Client: The target is a STAS/SEC14 domain-containing protein from an Anaerolineae bacterium.

Target sequence: MAIQSDWLVPNTVILTRYSGAPTEEEILNNSDETIALIDSSDAPFVHVIVDSAEVTKSPPLSVTVKTAKASPRHQRAGWILTVGGQNALVQFATSIARQLLQVRTQNFDTIDDAIAYLKTVDETIDWSQIRTELIRS

Starting nanobody, numbered sequentially along the chain: EVQLQESGGGLVQAGGSLRLSCAASGSSLSDYNVGWYRQAPGKQREVVAVIPTDGSAEYVDSVKGRFTISRDNAKNTVYLQMNSLKPEDTAVYYCNVQRANNPDREEWGKGTLVTVSS

Modelled complex:
């Protein structure tokens, strides 16, 4: 699968990893999976870290916009933090999401930097439950 | 710090053409990914076209084949050539730049109004 999502911190932080050349169908299926994960949690907000470091070919701009418009919203979705944005189209995706979707989003060099940011903006996250095996290769 | 000034907007009849310019000062645009966005009254600001530092331009479907984004690094300027304009293209058009390795440090122009009359 070019896109995989799982709980980095149960109930509060999802880690989504992109790899290779994600397709429109894979992006939309992952959006539905993300909603299902948020639904399975009773936390007031669920944050997502999106790691794109292993993307070798970004989706076309039209696909990025189309999937952003088509993706369902969840009222308890919190921050969307992007990591590994060295590809220019991945970098544009952050700006597109901010402008088109009005979501809270920010880009970071590493997952550790994104985690540090979450600690400053949501003190309710129980980091003792972090699944560090998900952030090692 | 880069500053941006858009120009070239105006009133045009449907089917007509306009060329928008985004002139930069304070830094060379060669280090920046550049995009054009637009915002129609009462709508969200949305991307129209992008041109990364490598020049590989991309477009949203609604403008593909009609709009062309290009850069002229010697003039420190990015252009949006808009052909076959439609009333639904009416919007304020904004230039956006992001330094290639730091997308959260983006800068916006003040915008230029394009009105397409039927």
């Amino acid at each position: 699968m070019a896109i995989q999502s799982d709980w980095l911190v149960p109930n509060t932080v999802i880690l989504t990893r992109y790899s290779g050349a994600p397709t429109e169908e894979e992006i939309l299926n992952n959006s539905d999976e993300t909603i299902a994960l948020i639904d399975s949690s009773d936390a007031p907000f669920v944050h997502v870290i999106v790691d794109s470091a292993e993307v070798t070919k970004s989706p076309p701009l039209s696909v990025t916009v189309k999937t952003a418009k088509a993706s369902p919203r969840h009222q308890r979705a919190g921050w969307i933090l992007t990591v590994g944005g060295q590809n220019a189209l991945v970098q544009f995706a952050t700006s597109i999401a901010r402008q088109l979707l009005q979501v809270r989003t920010q880009n970071f060099d590493t997952i550790d930097d994104a985690i540090a940011y979450l600690k400053t903006v949501d003190e309710t996250i129980d980091w003792s439950q972090i699944r560090t095996e998900l952030i090692r290769s | 710090e880069v500053q941006l000034q858009e120009s070239g907007g105006g009133l045009v009849q449907a089917g007509g053409s306009l060329r928008l310019s985004c002139a930069a000062s304070g830094s060379s645009l060669s280090d920046y990914n550049v995009g054009w966005y637009r915002q129609a009254p009462g709508k969200q600001r949305e991307v129209v076209a992008v041109i990364p530092t490598d020049g590989s331009a991309e477009y949203v479907d609604s403008v593909k084949g009609r709009f062309t984004i290009s850069r002229d690094n010697a003039k420190n300027t990015v252009y949006l050539q808009m052909n076959s304009l439609k009333p639904e293209d009416t919007a304020v058009y904004y230039c956006n730049v992001q330094r290639a390795n730091n997308p959260d440090r983006e800068e916006w122009g003040k915008g230029t109004l394009v009105t397409v009359s039927s």

Consultant: All structures and binding outcomes here are predictions, with no measured affinities behind them.

Client: The first mutant is Q98→F in the nanobody's CDR3. The glutamine lies against target F92 and hydrogen-bonds to target S95. What happens?

Consultant: This is expected to enhance affinity, so it becomes the best design so far. The phenylalanine gives up the hydrogen bond but touches both Q91 and F92 of the target, while binder Y37 takes over bonding to S95. An aromatic ring probably covers this greasy patch of helix better than an amide does.

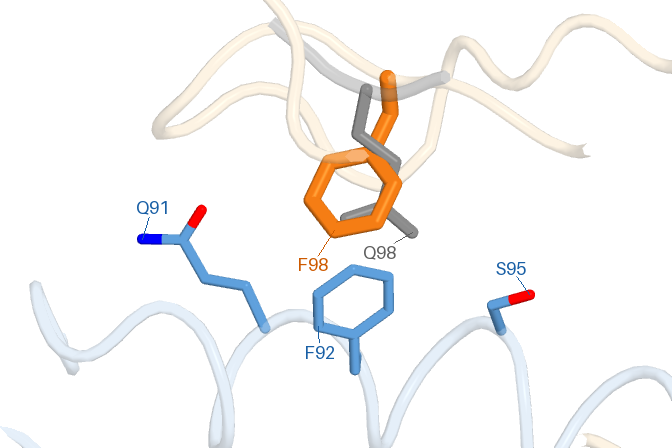
Binder Q98→F beside target Q91, F92 and S95, with the old side chain gray, the new one orange and target residues blue. The close-ups each come from a single predicted structure, whose polar contacts are dashed; only those that persist from model to model count as bonds in the text.

Client: What about V34→I in CDR1, where the valine only grazes target F92?

Consultant: Predicted affinity is essentially unchanged, and V34 stays. Isoleucine is just as marginal a contact, so its extra carbon seems to add nothing to the interface.

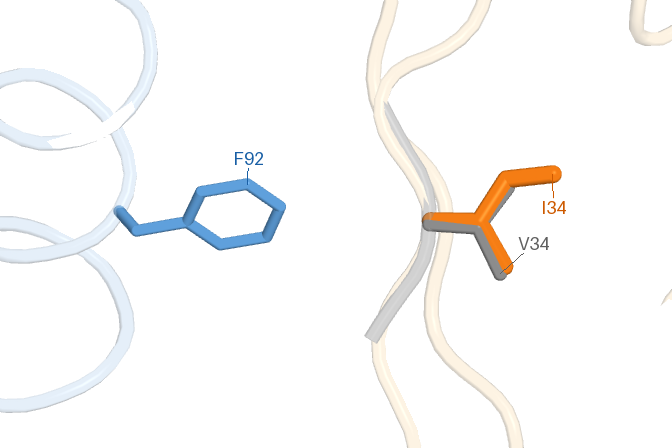
Binder V34→I near target F92.

Client: Take F98→E with E106→L, both in CDR3. F98 rests on target Q91 and F92, while E106 bonds to target S95 and forms a salt bridge with target R98.

Consultant: The pair is expected to reduce affinity sharply, and no reliable complex emerges. Putting a charge beside a hydrophobic patch and removing a salt bridge could each hurt, but their shares cannot be separated.

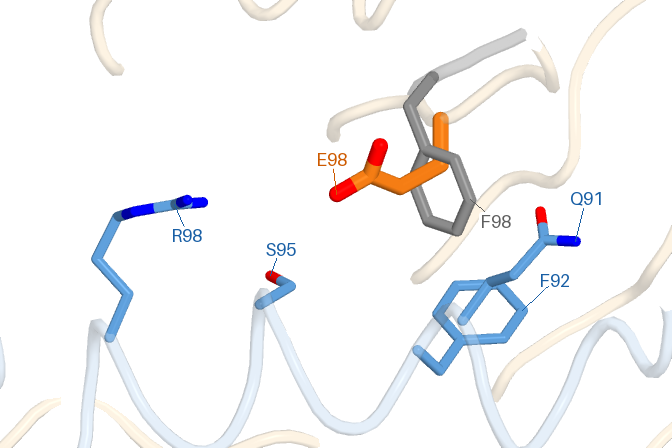
Binder F98→E overlaid on the earlier design's pose, with target Q91, F92, S95 and R98.

Client: In CDR2, how do P52→I and Y59→F fare? The proline sits against target A88, and the tyrosine brushes target L61 and S62.

Consultant: A large reduction in affinity is predicted. The nanobody docks differently, with I52 on target F92 and I96, and F59 just reaching target L61. Proline may help hold the loop's shape, though the tyrosine's lost hydroxyl could also matter.

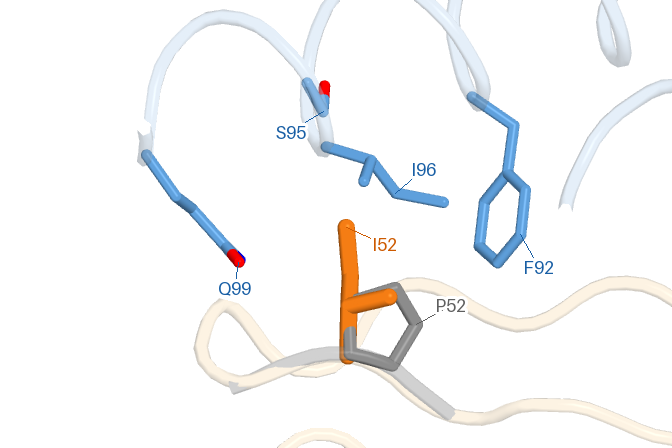
Binder P52→I with target F92, S95, I96 and Q99, the earlier binder overlaid on the mutant's pose.

Client: And P103→V? That CDR3 proline touches target Q91 and N107.

Consultant: Affinity is expected to stay about level, so P103 is kept. Valine retains those neighbors, adds target T94 and S95, and makes backbone hydrogen bonds to target Q91 and R98. The added contacts bring no clear gain, perhaps because proline's rigidity is worth about as much.

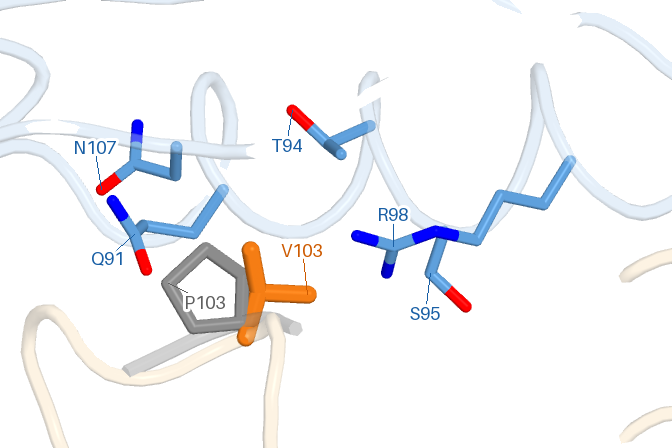
Binder P103→V among target Q91, T94, S95, R98 and N107.

Client: Next come N101→T and D104→N in CDR3. N101 hydrogen-bonds to target Q86 and Q91. D104 forms a salt bridge with target R98, lies along target Q106 and N107, and bonds to the N107 backbone.

Consultant: Together they are expected to enhance affinity, and both enter the best design so far. T101 hardly reaches target Q86, but binder A100 regains a backbone hydrogen bond to target Q91. N104 loses the salt bridge, keeps the backbone bond and adds a hydrogen bond to target Q106. A neutral amide may suit this strand, although neither change can be credited alone.

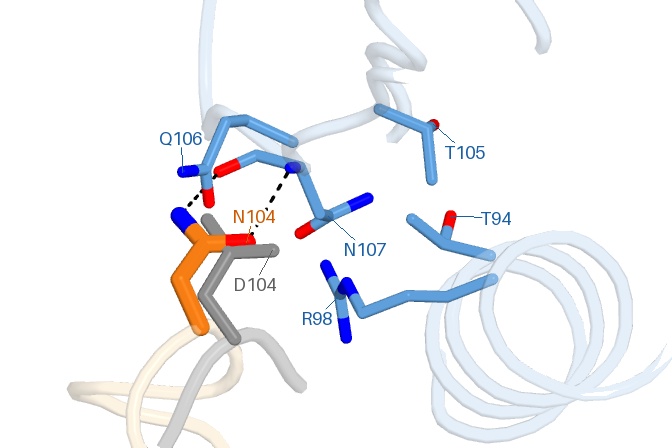
Binder D104→N with target T94, R98, T105, Q106 and N107.

Client: Suppose G35→R in CDR1 accompanies F98→E. The glycine is barely within reach of target F92, and F98 covers target Q91 and F92.

Consultant: Predicted affinity falls steeply, with no trustworthy binding arrangement. Both changes put charge near the target's F92 ring, which is probably unfavorable. F98→E has now appeared in two poor mutants, though never by itself.

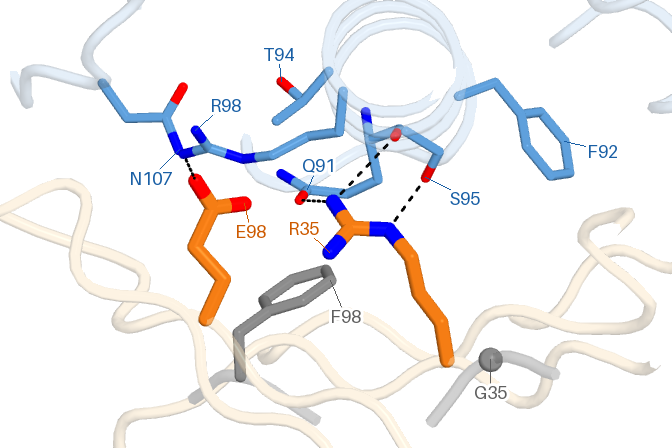
Binder F98→E and G35→R with target Q91, F92, T94, S95, R98 and N107.

Client: How about G35→A with E106→T? G35 still only skims target F92, and E106 holds target S95 by a hydrogen bond and target R98 by a salt bridge.

Consultant: This mutant is expected to enhance affinity and takes over as the best design so far. A35 now packs against target F92. T106 leaves its old partners and hydrogen-bonds to target Q99, as does binder N96, while framework Y37 and R45 settle against target L100. The methyl may fill a small gap and the threonine may favor a snugger polar network, but the gain belongs to the pair.

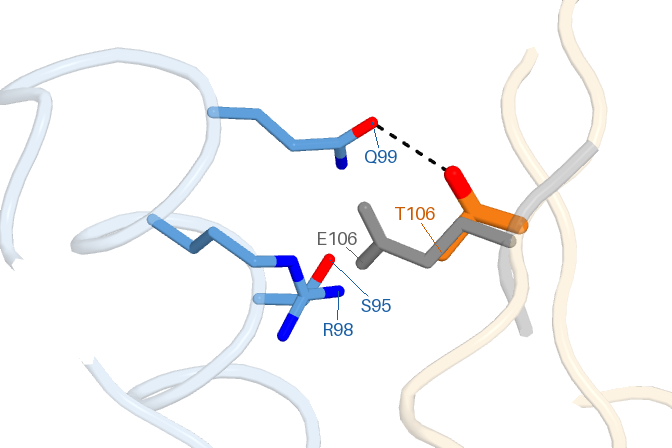
Binder E106→T beside target S95, R98 and Q99.

Client: At the same positions, what do A35→L and T106→M do? The alanine meets target F92, and the threonine bonds to target Q99.

Consultant: They are expected to reduce affinity, so A35 and T106 remain. L35 reaches target F92 and I96, and M106 lies on target S95. However, target Q99 loses its hydrogen bonds to binder positions 96, 106 and 108. The extra hydrophobic bulk apparently does not pay for that lost network.

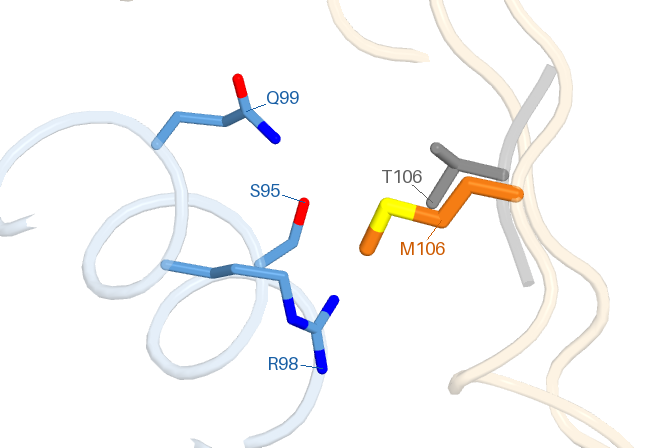
Binder T106→M beside target S95, R98 and Q99.

Client: Consider A100→G alone. This CDR3 alanine touches target Q86, and its backbone bonds to target Q91.

Consultant: Expect a large reduction in affinity, with no dependable pose in the prediction. Glycine could still make the backbone bond, so the likelier costs are the missing methyl contact and a floppier loop.

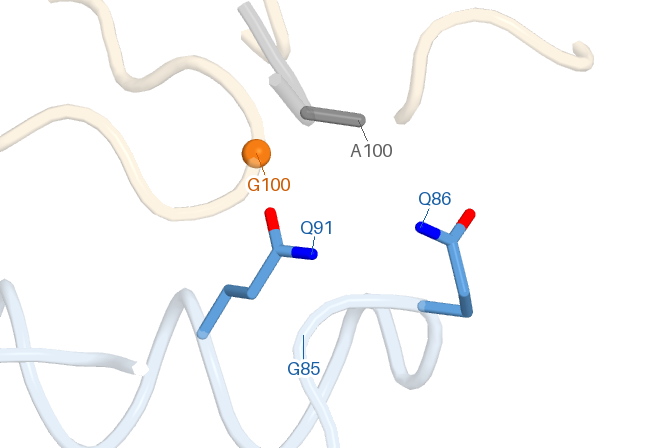
Binder A100→G near target G85, Q86 and Q91.

Client: What follows from N33→G in CDR1, where the asparagine leans on target F92?

Consultant: That is expected to reduce affinity greatly, and the nanobody has no convincing placement. Removing the side chain probably uncovers part of the target ring and may also loosen CDR1.

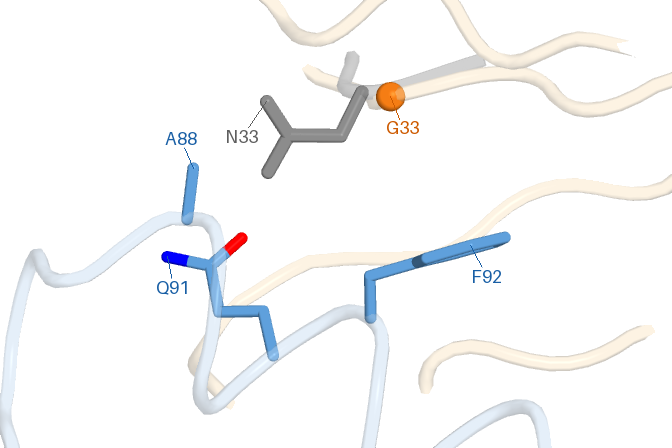
Binder N33→G near target A88, Q91 and F92.

Client: Now pair V34→W with N104→H. V34 has only glancing contact with target F92, and N104 bonds to target Q106 and the N107 backbone.

Consultant: The predictions show a major drop in affinity. H104 touches target R98 and Q106 and bonds to R98 through the backbone, but both of the asparagine's hydrogen bonds are gone. W34 still scarcely meets target F92, and binder A35 loses contact with it. Tryptophan may be distorting its surroundings, though either change could be responsible.

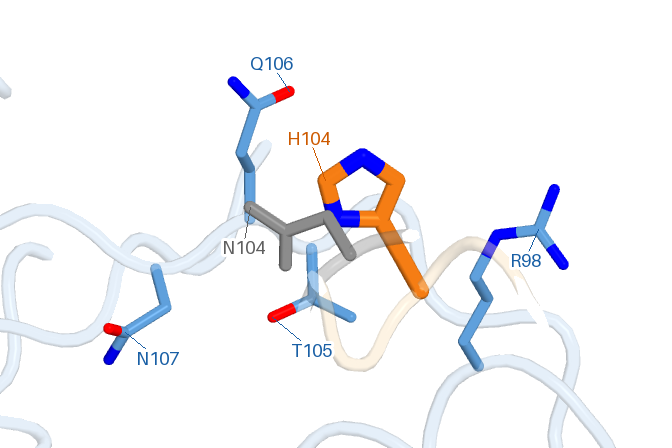
Binder N104→H with target R98, T105, Q106 and N107.

Client: And V34→W with E58→I? The valine is at the fringe of target F92. In CDR2, E58 lies against target L61 and L89 and bonds to the L61 backbone.

Consultant: Affinity is expected to be much reduced. The binder adopts another pose, where W34 has no lasting target contact and I58 touches only target L61. Isoleucine cannot supply the glutamate's hydrogen bond, which may help position the nanobody, but the tryptophan is a suspect too.

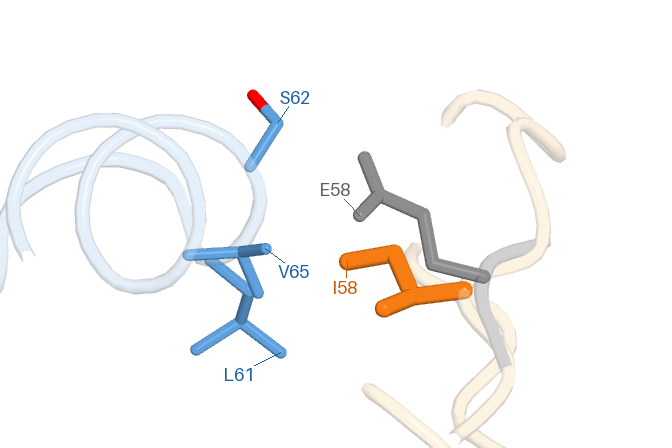
Binder E58→I with target L61, S62 and V65, the earlier binder overlaid on the mutant's pose.

Client: Another mutant combines N33→D and Y59→L. N33 contacts target F92, while Y59 lightly touches target L61 and S62.

Consultant: Here the expected reduction in affinity is severe, and the modelled complex is too uncertain to read. Aspartate has nearly asparagine's shape, so its charge beside an aromatic ring is a plausible problem. Losing the tyrosine might also disturb the nanobody itself.

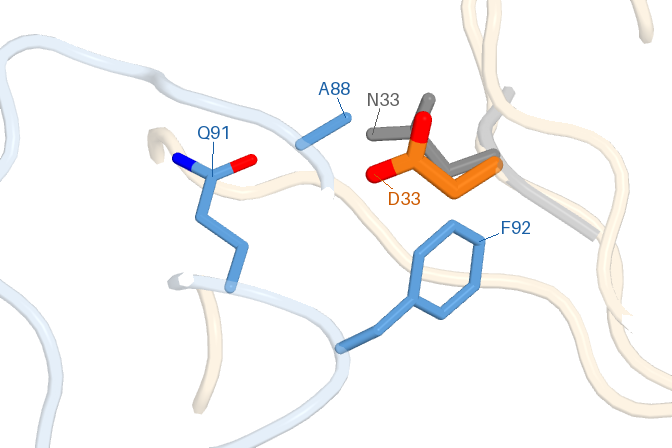
Binder N33→D overlaid on the earlier design's pose, with target A88, Q91 and F92.

Client: What of E58→R with F98→A? E58 meets target L61 and L89 and bonds to the L61 backbone, and F98 lies over target Q91 and F92.

Consultant: These are expected to reduce affinity heavily, leaving no credible pose. Arginine cannot accept a hydrogen bond as glutamate does, and alanine removes the ring, so two separate anchors are probably weakened at once.

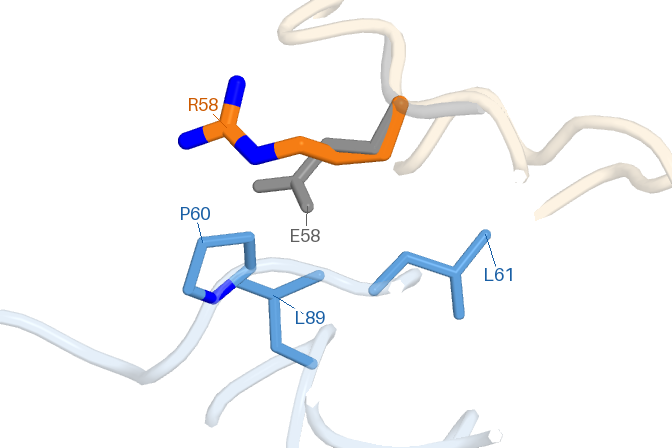
Binder E58→R overlaid on the earlier design's pose, with target P60, L61 and L89.

Client: Then take E58→Y with P103→L. The glutamate has that backbone bond and its contacts with target L61 and L89, and the proline touches target Q91 and N107.

Consultant: Modelled affinity is far lower. Y58 keeps both leucine contacts but lacks the hydrogen bond, and L103 touches target T94 instead of the proline's partners. Since valine was tolerated at 103, proline itself seems dispensable. Leucine's shape or the missing bond at 58 could explain the loss.

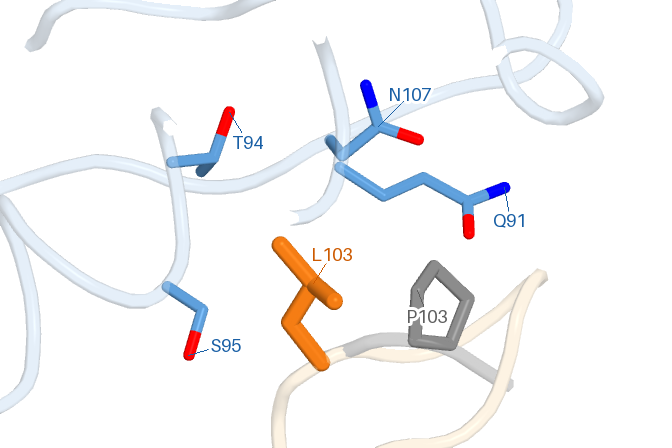
Binder P103→L with target Q91, T94, S95 and N107.

Client: How does A100→Y do, given the alanine's contact with target Q86 and backbone bond to target Q91?

Consultant: It is expected to reduce affinity by a wide margin. The nanobody shifts to a different pose, with Y100 against target P59, P60 and L61 and bonding to the backbones of target S58 and L61. The ring probably cannot fit the original spot. Taken with the glycine result, this suggests a need for a small side chain.

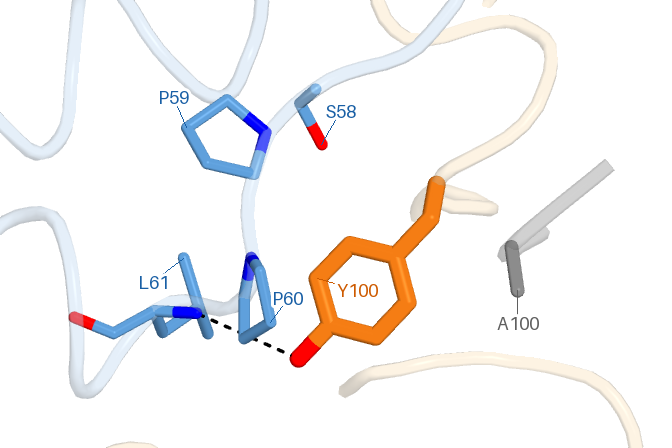
Binder A100→Y with target S58, P59, P60 and L61, the earlier binder overlaid on the mutant's pose.

Client: What about P52→K with T106→D? P52 now rests on target A88 and F92, and T106 hydrogen-bonds to target Q99.

Consultant: A steep reduction in affinity is predicted, without a well-defined complex. Lysine brings charge to a nonpolar patch, and aspartate may unsettle the bonding around target Q99. Glutamate was workable at 106 earlier, so negative charge there is unlikely to be the whole explanation.

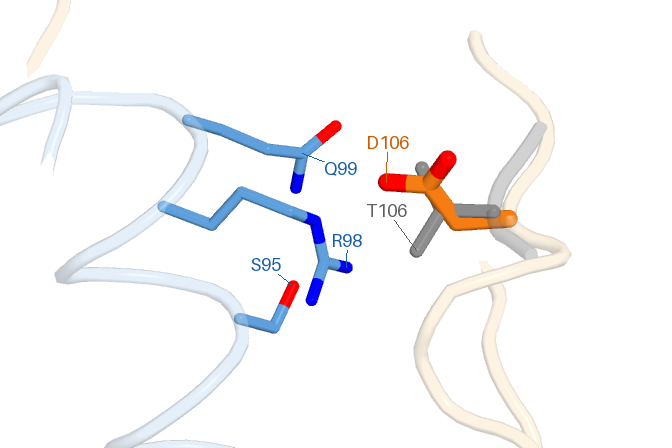
Binder T106→D overlaid on the earlier design's pose, with target S95, R98 and Q99.

Client: Which design comes out best overall, and what does this target want?

Consultant: The best carries G35→A, Q98→F, N101→T, D104→N and E106→T. It is expected to enhance affinity greatly over the start, and its interface is predicted with confidence.

Final sequence: EVQLQESGGGLVQAGGSLRLSCAASGSSLSDYNVAWYRQAPGKQREVVAVIPTDGSAEYVDSVKGRFTISRDNAKNTVYLQMNSLKPEDTAVYYCNVFRATNPNRTEWGKGTLVTVSS

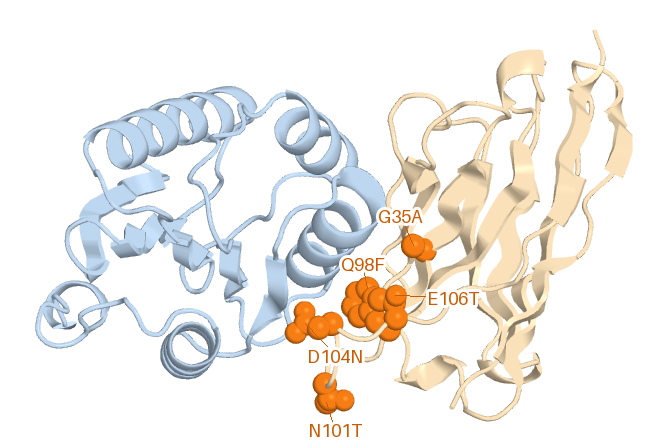
The whole final complex, with the target pale blue, the binder pale orange and the side chains that differ from the start as orange spheres.

Consultant: The predictions favor close, uncharged coverage of target F92, using an aromatic ring at binder 98, a small side chain at 35, and N33, V50 and P52 around them. Framework Y37, R45 and V47 extend that coverage to target L100 and I96.

Around this core they favor well-placed hydrogen bonds: binder E58 to the target L61 backbone, the backbone of a small A100 to target Q91, a neutral N104 to target Q106 and N107, and N96, T106 and W108 to target Q99. Salt bridges to target R98 appear dispensable, and modest changes at binder 34 and 103 make little difference.

The predictions argue against glycine at binder 33 or 100 and a large ring at 100. Less certainly, because the evidence comes from paired changes, they disfavor new charges near target F92, bulk at binder 34 or 35, and replacing P52 or E58.